An arginine in a helix near the start of the target chain lay at one edge of the site, beside a patch of leucine and aromatic side chains bordered by further charges. The target was a GGDEF domain-containing protein from Oceanobacillus, possibly represented here by a single domain, and the binder was a helical miniprotein of 74 residues. All structures and binding outcomes described here were computed, and none came from an assay.

Target sequence: MTGVNNRIAFLRSLKNIEGTLDKKYILAIVDIDNFKKINDTWGHYSGDECIVQFSRVLKENSEKYTPYRYGGDEFCLIFQDIDLEEAEEICGRIQEQLNKVDIKKLPDLNLTTSIGMAVYIDEMEVSEWFGCADRALYQAKEVRNAIRVY

Starting binder: SDPEERRRRILRRIDFFFLRYEDEMGDEALEAYAALGDADDPEEFRRRLDAFREAIHRSSDRLARRLERALSDL

Structure prediction before any mutation:
């Protein structure tokens, strides 16, 4: 439907990263702000359209880093061999481009995203790495349309 | 307190359990895991979670202990 990799592909990518020592990885968890409210207000068809547009923006603005759809409104990016400042800049551009999306059937909707990020540390289990990014995401959701780093 | 948030957290724990132990899971447990991701509502999710737990328990006491540990604070 959206042209992004699925949940199992994401999990397999994490497994392949676990224990590596010679590469740098940064995980970003990207969540659509107010997605339940969008579905409740406009129906699931409108929520599906938001997912389609969000997936397109994510693919177009994630450079060589293939996005994954982990859940209904949750997406993930894995950055490799770039520093945190560069990864944050990519995520910021994604947010900027998402703010420009105009869904014709929903002209009053301002589509935004919250992003939580964490650097992979070589003795970390991938479940811990995901948990760190998820805690940062929780902090970003307190403000919305924000990026937080663990 | 949010049922969707609780379901998401449980699924996350089971996803990482799957990644770690998939080679030790039998066909019944793998089928139940796949079905769990497709649950549409909280009652269906609870039913499929119970079925997954039962399948793990039938296959290995050791895996069952590992699963319950992974879910213990939810």
């Amino acid at each position: 439907m959206t042209g992004v990799n699925n949940r199992i592909a994401f999990l397999r990518s994490l497994k392949n990263i676990e224990g590596t020592l010679d590469k740098k990885y940064i995980l970003a968890i990207v969540d659509i702000d107010n997605f339940k409210k969008i579905n409740d207000t406009w129906g699931h068809y409108s929520g599906d359209e938001c997912i389609v547009q969000f997936s397109r923006v994510l693919k177009e603005n994630s450079e060589k880093y293939t996005p994954y759809r982990y859940g209904g409104d949750e997406f993930c990016l894995i950055f490799q061999d770039i520093d945190l400042e560069e990864a944050e800049e990519i995520c910021g551009r994604i947010q900027e481009q998402l703010n420009k999306v105009d869904i014709k059937k929903l002209p009053d909707l301002n589509l935004t995203t919250s992003i939580g990020m964490a650097v992979y540390i070589d003795e970390m289990e991938v479940s811990e790495w995901f948990g760190c990014a998820d805690r940062a995401l929780y902090q970003a959701k307190e403000v919305r349309n924000a990026i937080r780093v663990y | 307190s949010d049922p969707e948030e609780r379901r998401r957290r449980i699924l996350r724990r089971i996803d990482f359990f799957f990644l770690r132990y998939e080679d030790e899971m039998g066909d019944e447990a793998l089928e139940a895991y796949a079905a769990l991701g497709d649950a549409d509502d909280p009652e269906e999710f609870r039913r499929r979670l119970d079925a997954f737990r039962e399948a793990i328990h039938r296959s290995s006491d050791r895996l069952a202990r590992r699963l319950e540990r992974a879910l213990s604070d939810l």

## Step 1: Positions 12 and 37

Binder Arg12 to Leu was paired with Gly37 to Arg. The original arginine, in the first helix, lay against target Phe130 and formed a salt bridge with Asp134, while the glycine, in the second, only grazed target Arg7. Association was predicted to be favored over the starting design, and both substitutions were carried forward.

Leu12 gave up the bridge but contacted target Tyr70 and Phe130, whose rings plausibly suited a nonpolar neighbor. Arg37 rested against target Arg7 despite their like charges. Neither substitution could be credited alone.

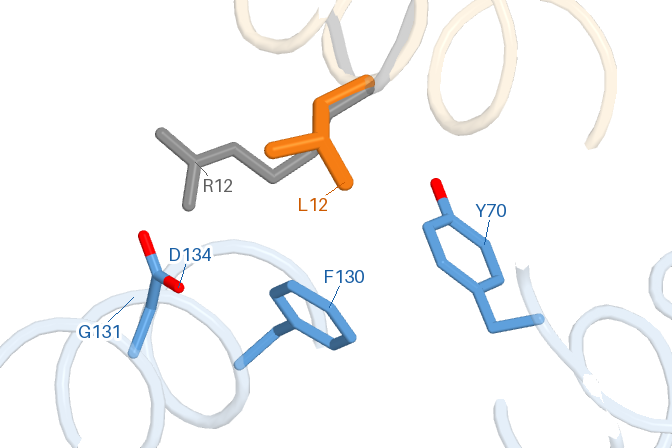
Binder Arg12 to Leu near target Tyr70, Phe130 and Asp134, with the old side chain gray, the new one orange and target residues blue. In every panel, a dashed line is a polar contact in that particular model; the discussion ignores those that don't recur across predictions.

## Step 2: Proline at position 15

Binder Asp15 to Pro replaced a first-helix residue that formed a salt bridge with target Arg7, hydrogen-bonded to Tyr70 and touched Leu11. The complex was predicted to form far less readily than with the best design so far.

No reliable binding arrangement emerged. Proline lacks the carboxylate needed for those polar contacts and may also have distorted the helix.

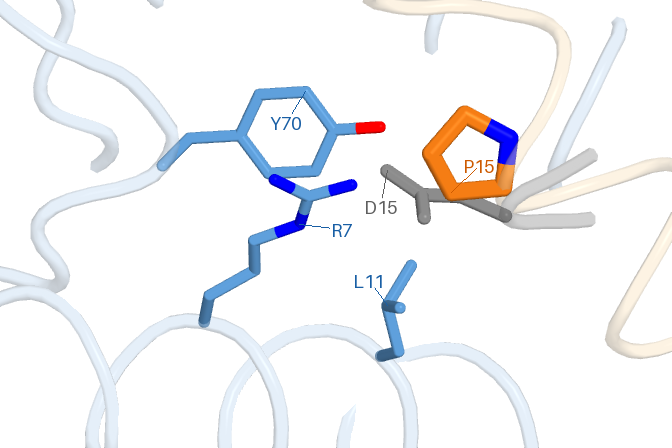
Binder Asp15 to Pro, with target Arg7, Leu11 and Tyr70.

## Step 3: Leucine at position 22

Binder Glu22 to Leu removed a salt bridge to target Arg12. The variant was expected to grip the target far more loosely than the best design so far.

Leucine still touched that arginine but could not balance its charge, a likely cause of the decline. Binder Phe16 also lost contact with target Val126.

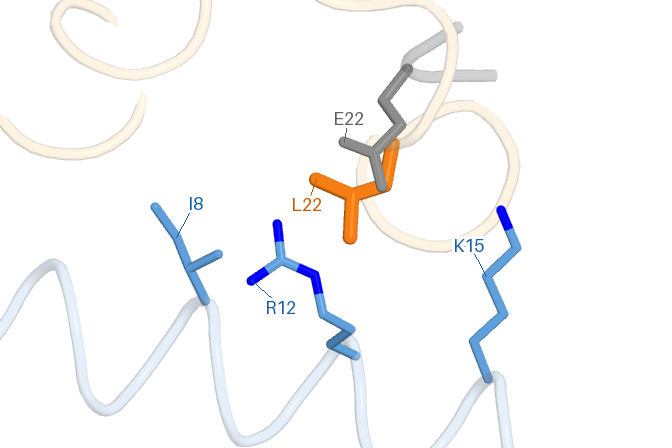
Binder Glu22 to Leu, with target Ile8, Arg12 and Lys15.

## Step 4: Asparagine at position 15

Binder Asp15 to Asn put an amide in place of the carboxylate that engaged target Arg7 and Tyr70. Predicted binding fell steeply.

The binder could not be placed with confidence. Because asparagine preserves aspartate's size and can still form hydrogen bonds, the result pointed to the negative charge as the important property.

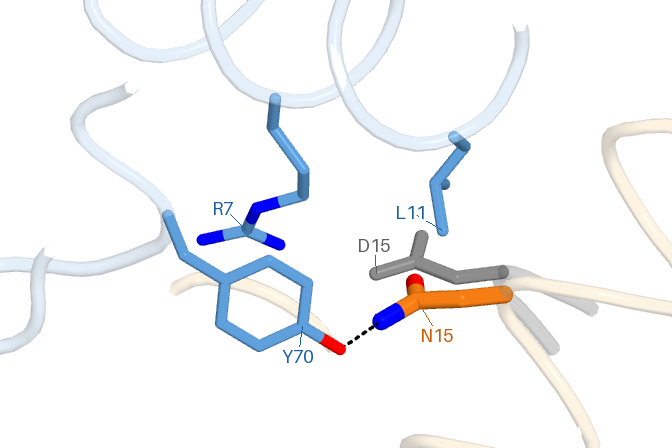
Binder Asp15 to Asn, with target Arg7, Leu11 and Tyr70.

## Step 5: Tyrosine at position 15

Binder Asp15 to Tyr introduced an aromatic ring where the aspartate had met target Arg7, Leu11 and Tyr70. Computed association was strongly disfavored relative to the best design so far.

The geometry of the complex was again uncertain. Tyrosine can stack against arginine, but this apparently offered no substitute for the salt bridge.

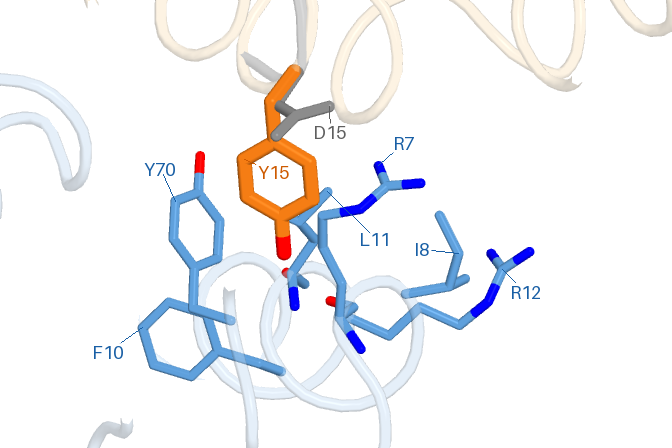
Binder Asp15 to Tyr, overlaid on the earlier design's pose, near target Arg7, Leu11 and Tyr70.

## Step 6: Positions 15 and 33

Binder Asp15 to Lys was combined with Tyr33 to Met. Both original residues engaged target Arg7, the aspartate by its salt bridge and the second-helix tyrosine by a hydrogen bond; the tyrosine also touched target Ile8. The modelled complex formed much less readily.

No dependable structure resulted. Lysine would probably repel Arg7, and methionine lacks tyrosine's hydroxyl. Since losing Asp15 alone was already so costly, little could be learned about position 33.

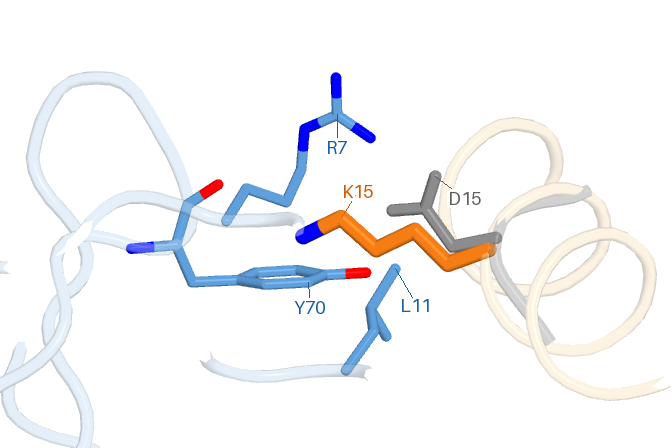
Binder Asp15 to Lys, overlaid on the earlier design's pose, with target Arg7, Leu11 and Tyr70.

## Step 7: Glutamine at position 8

Binder Arg8 to Gln altered a first-helix residue that formed salt bridges with target Glu74 and Asp134. The predicted grip was looser than that of the best design so far.

Glutamine made no lasting contact with the target. Shorter and neutral, it presumably could neither span nor complement this acidic pair.

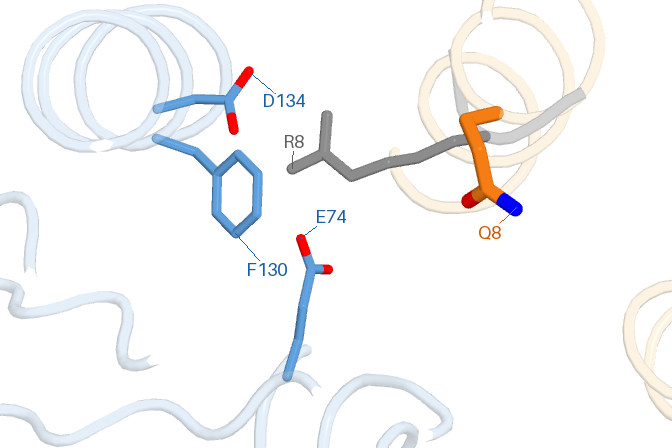
Binder Arg8 to Gln, with target Glu74, Phe130 and Asp134.

## Step 8: Positions 19 and 20

Binder Leu19 to Trp accompanied Arg20 to Lys. The leucine lay against target Leu11 and Lys15, whereas the arginine only brushed Glu125. Computed binding went down.

Trp19 kept the leucine's partners, reached target Leu14, Glu18 and Val126, and hydrogen-bonded to the backbone of Leu11, which binder Phe16 now also touched. Lys20 made no persistent contact. This broader interface did not explain the decline, and the substitutions were not tested separately.

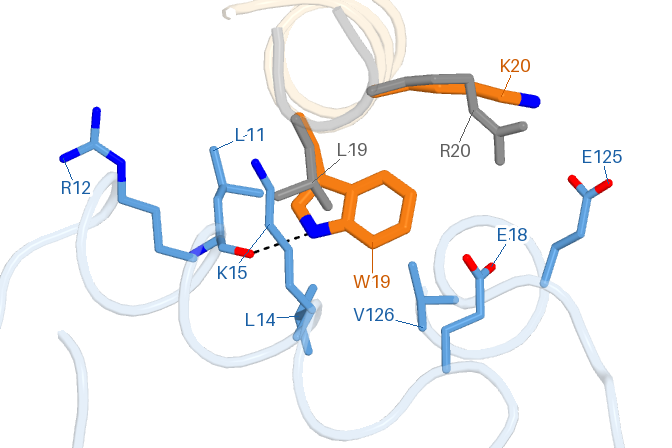
Binder Leu19 to Trp and Arg20 to Lys, near target Leu11, Leu14, Lys15, Glu18, Glu125 and Val126.

## Step 9: Positions 8 and 22

Binder Arg8 to Met and Glu22 to Phe removed the salt bridges to target Glu74 and Asp134 on one side of the site and to target Arg12 on the other. Association was predicted to be heavily disfavored.

The variant had no well-defined placement. Losing charge pairing on both sides was a likely cause, although each substitution's share remained unknown.

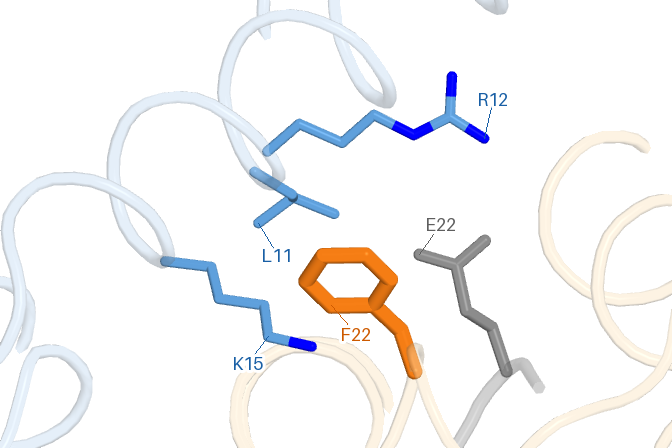
Binder Glu22 to Phe, with target Leu11, Arg12 and Lys15.

## Step 10: Positions 12 and 16

Binder Leu12 to Val was made together with Phe16 to His. The leucine contacted target Tyr70 and Phe130, and the phenylalanine, a helical turn away, sat among target Leu14, Val126, Ser127 and Phe130. The complex was computed to form less readily.

Val12 retained both aromatic partners, but His16 kept only Ser127 and Phe130. A smaller, more polar ring probably suited this largely hydrophobic patch less well, though valine may have contributed.

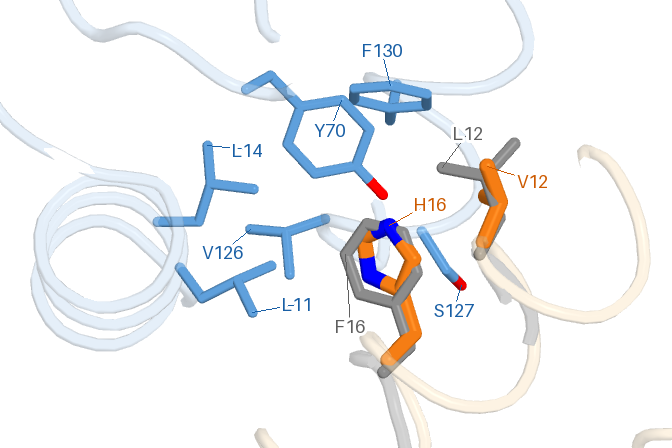
Binder Phe16 to His and Leu12 to Val, near target Leu14, Tyr70, Val126, Ser127 and Phe130.

## Step 11: Positions 15 and 19

Binder Asp15 to Ser was paired with Leu19 to Met. The aspartate engaged target Arg7 and Tyr70, the leucine touched target Lys15, and both lay against Leu11. The binder was expected to hold the target much more loosely.

Its position could not be established. The result resembled those of the other Asp15 replacements, so the missing carboxylate could account for it without implicating methionine.

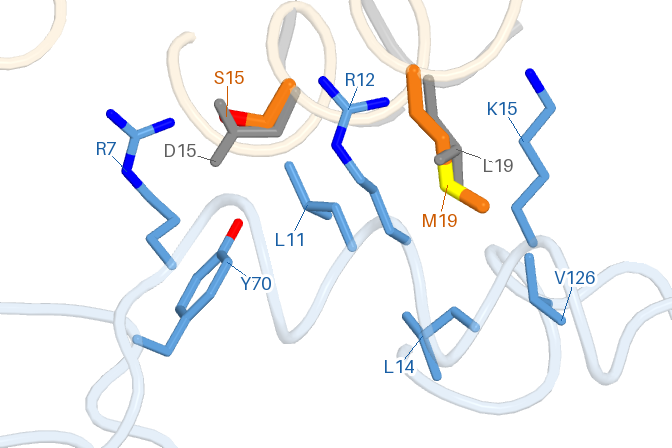
Binder Leu19 to Met and Asp15 to Ser, overlaid on the earlier design's pose, near target Arg7, Leu11, Lys15 and Tyr70.

## Step 12: Positions 16 and 37

Binder Phe16 to Ser and Arg37 to Gln replaced the ring lying among target Leu14, Val126, Ser127 and Phe130 and the positive charge beside target Arg7. Predicted binding dropped below the best design so far.

Ser16 merely grazed target Ser127, while Gln37 still touched Arg7. Binder Asp15 gained packing against target Tyr70, Leu19 shifted from target Lys15 to Val126, and Tyr33 lost its hydrogen bond to target Arg7. The vacated hydrophobic patch may have outweighed any relief of repulsion, but the effects were not separated.

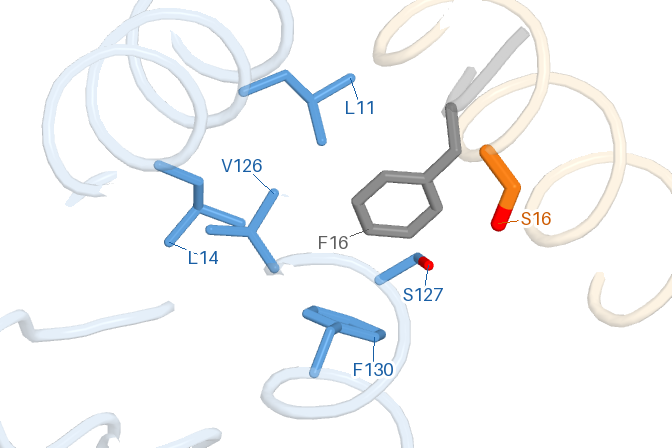
Binder Phe16 to Ser, with target Leu11, Leu14, Val126, Ser127 and Phe130.

## Step 13: Alanine at position 22

Binder Glu22 to Ala trimmed the side chain that paired with target Arg12. Modelled association was disfavored relative to the best design so far.

Alanine held no stable contact. Like leucine, it implicated the lost salt bridge, although the contacts did not clearly explain why its penalty was smaller.

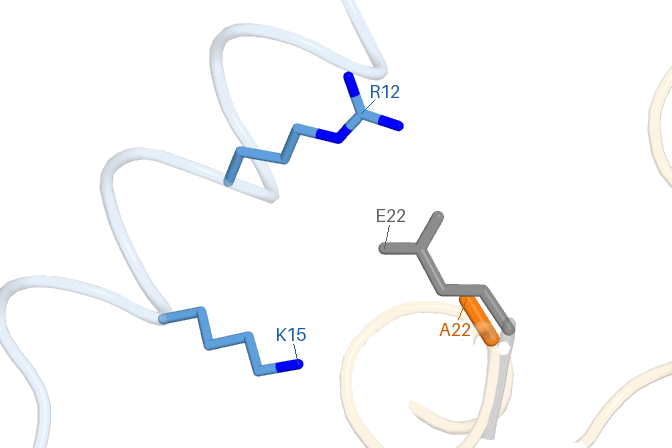
Binder Glu22 to Ala, with target Arg12 and Lys15.

## Step 14: Isoleucine at position 12

Binder Leu12 to Ile moved the branch point of the side chain resting on target Tyr70 and Phe130. The complex was predicted to form more readily, and this variant became the best design so far.

Isoleucine kept both partners, and binder Phe16 regained a contact with target Leu11 seen in the starting design. The altered shape may have let the helix settle more closely onto the hydrophobic surface.

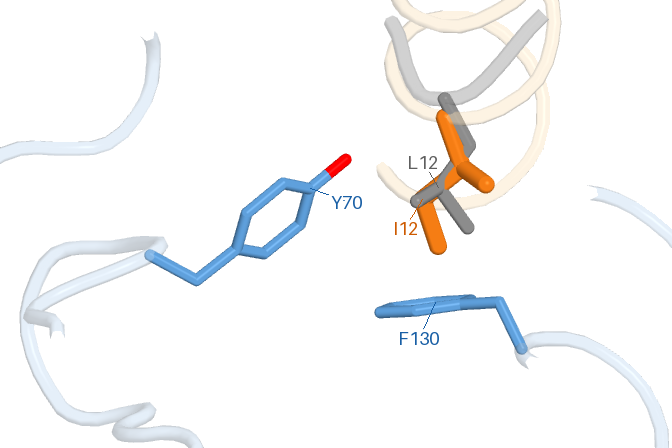
Binder Leu12 to Ile, with target Tyr70 and Phe130.

## Step 15: Glutamate at position 34

Binder Ala34 to Glu changed a second-helix residue with no sustained target contact. The expected grip was about as tight as before, and the substitution was not retained.

Glutamate likewise found no partner, which probably explained why the added charge mattered little.

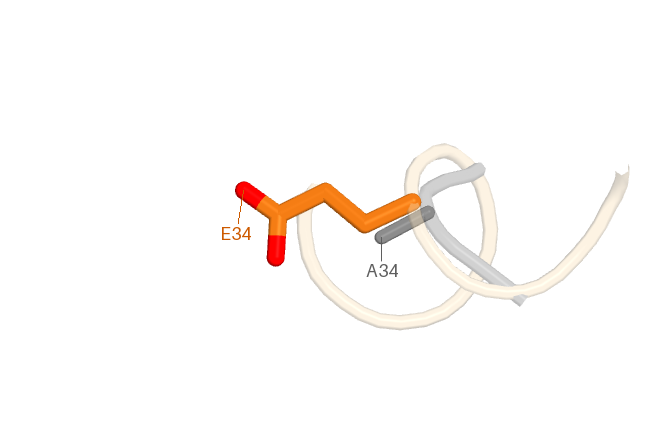
Binder Ala34 to Glu, with no target residue near enough to be drawn.

## Step 16: Positions 37 and 46

Binder Arg37 to Tyr was combined with Arg46 to Asp. The first arginine lay against target Arg7, and the second, in the third helix, had no consistent target contact. Computed binding fell relative to the best design so far.

Tyr37 still touched target Arg7, Asp46 stayed out of the interface, and binder Tyr33 gained contact with target Ile8. These contacts did not account for the decline, which could have come from either substitution.

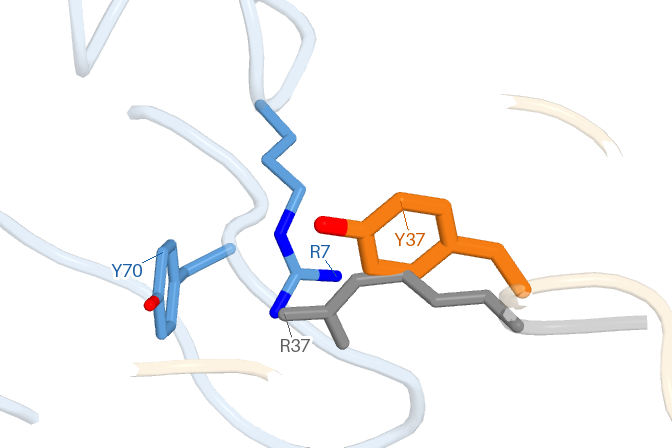
Binder Arg37 to Tyr, with target Arg7 and Tyr70.

## What the predictions favored

The best design overall came from step 14 and differed from the start by Arg12 to Ile and Gly37 to Arg. It was predicted to bind far better than the starting binder, with a confidently modelled interface.

Final binder: SDPEERRRRILIRIDFFFLRYEDEMGDEALEAYAALRDADDPEEFRRRLDAFREAIHRSSDRLARRLERALSDL

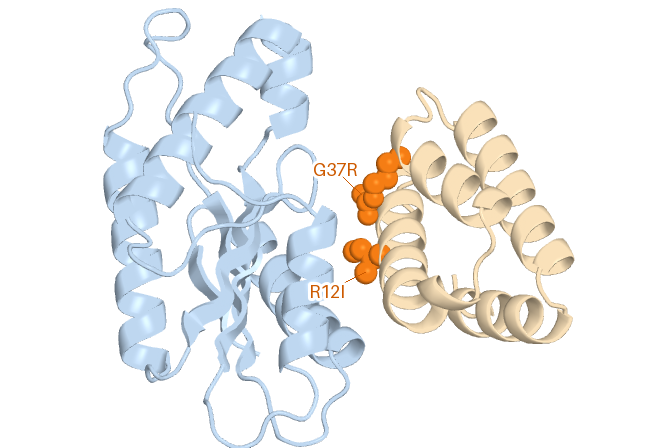
The final complex, with the target pale blue, the binder pale orange and side chains that differ from the start as orange spheres.

The predictions favored a hydrophobic center flanked by complementary charges on the binder's first helix. Binder Asp15, facing target Arg7 and Tyr70, was the most sensitive position tested, as every variant lacking it lost a reliable pose. Binder position 8 favored arginine opposite target Glu74 and Asp134, and position 22 favored glutamate opposite target Arg12.

In the center, binder position 12 did best with isoleucine against target Tyr70 and Phe130. Paired substitutions suggested keeping a large nonpolar ring at binder position 16, among target Leu11, Leu14, Val126 and Phe130, and leucine at 19. Binder Phe18 against target Ile8, and Tyr33 and Arg37 against target Arg7, completed the interface, although their individual value was not established.

The changes to avoid, according to the predictions, were neutralizing binder positions 8, 15 or 22 and, less certainly, placing a smaller polar residue at 16 or adding bulk at 19 merely to gain contacts.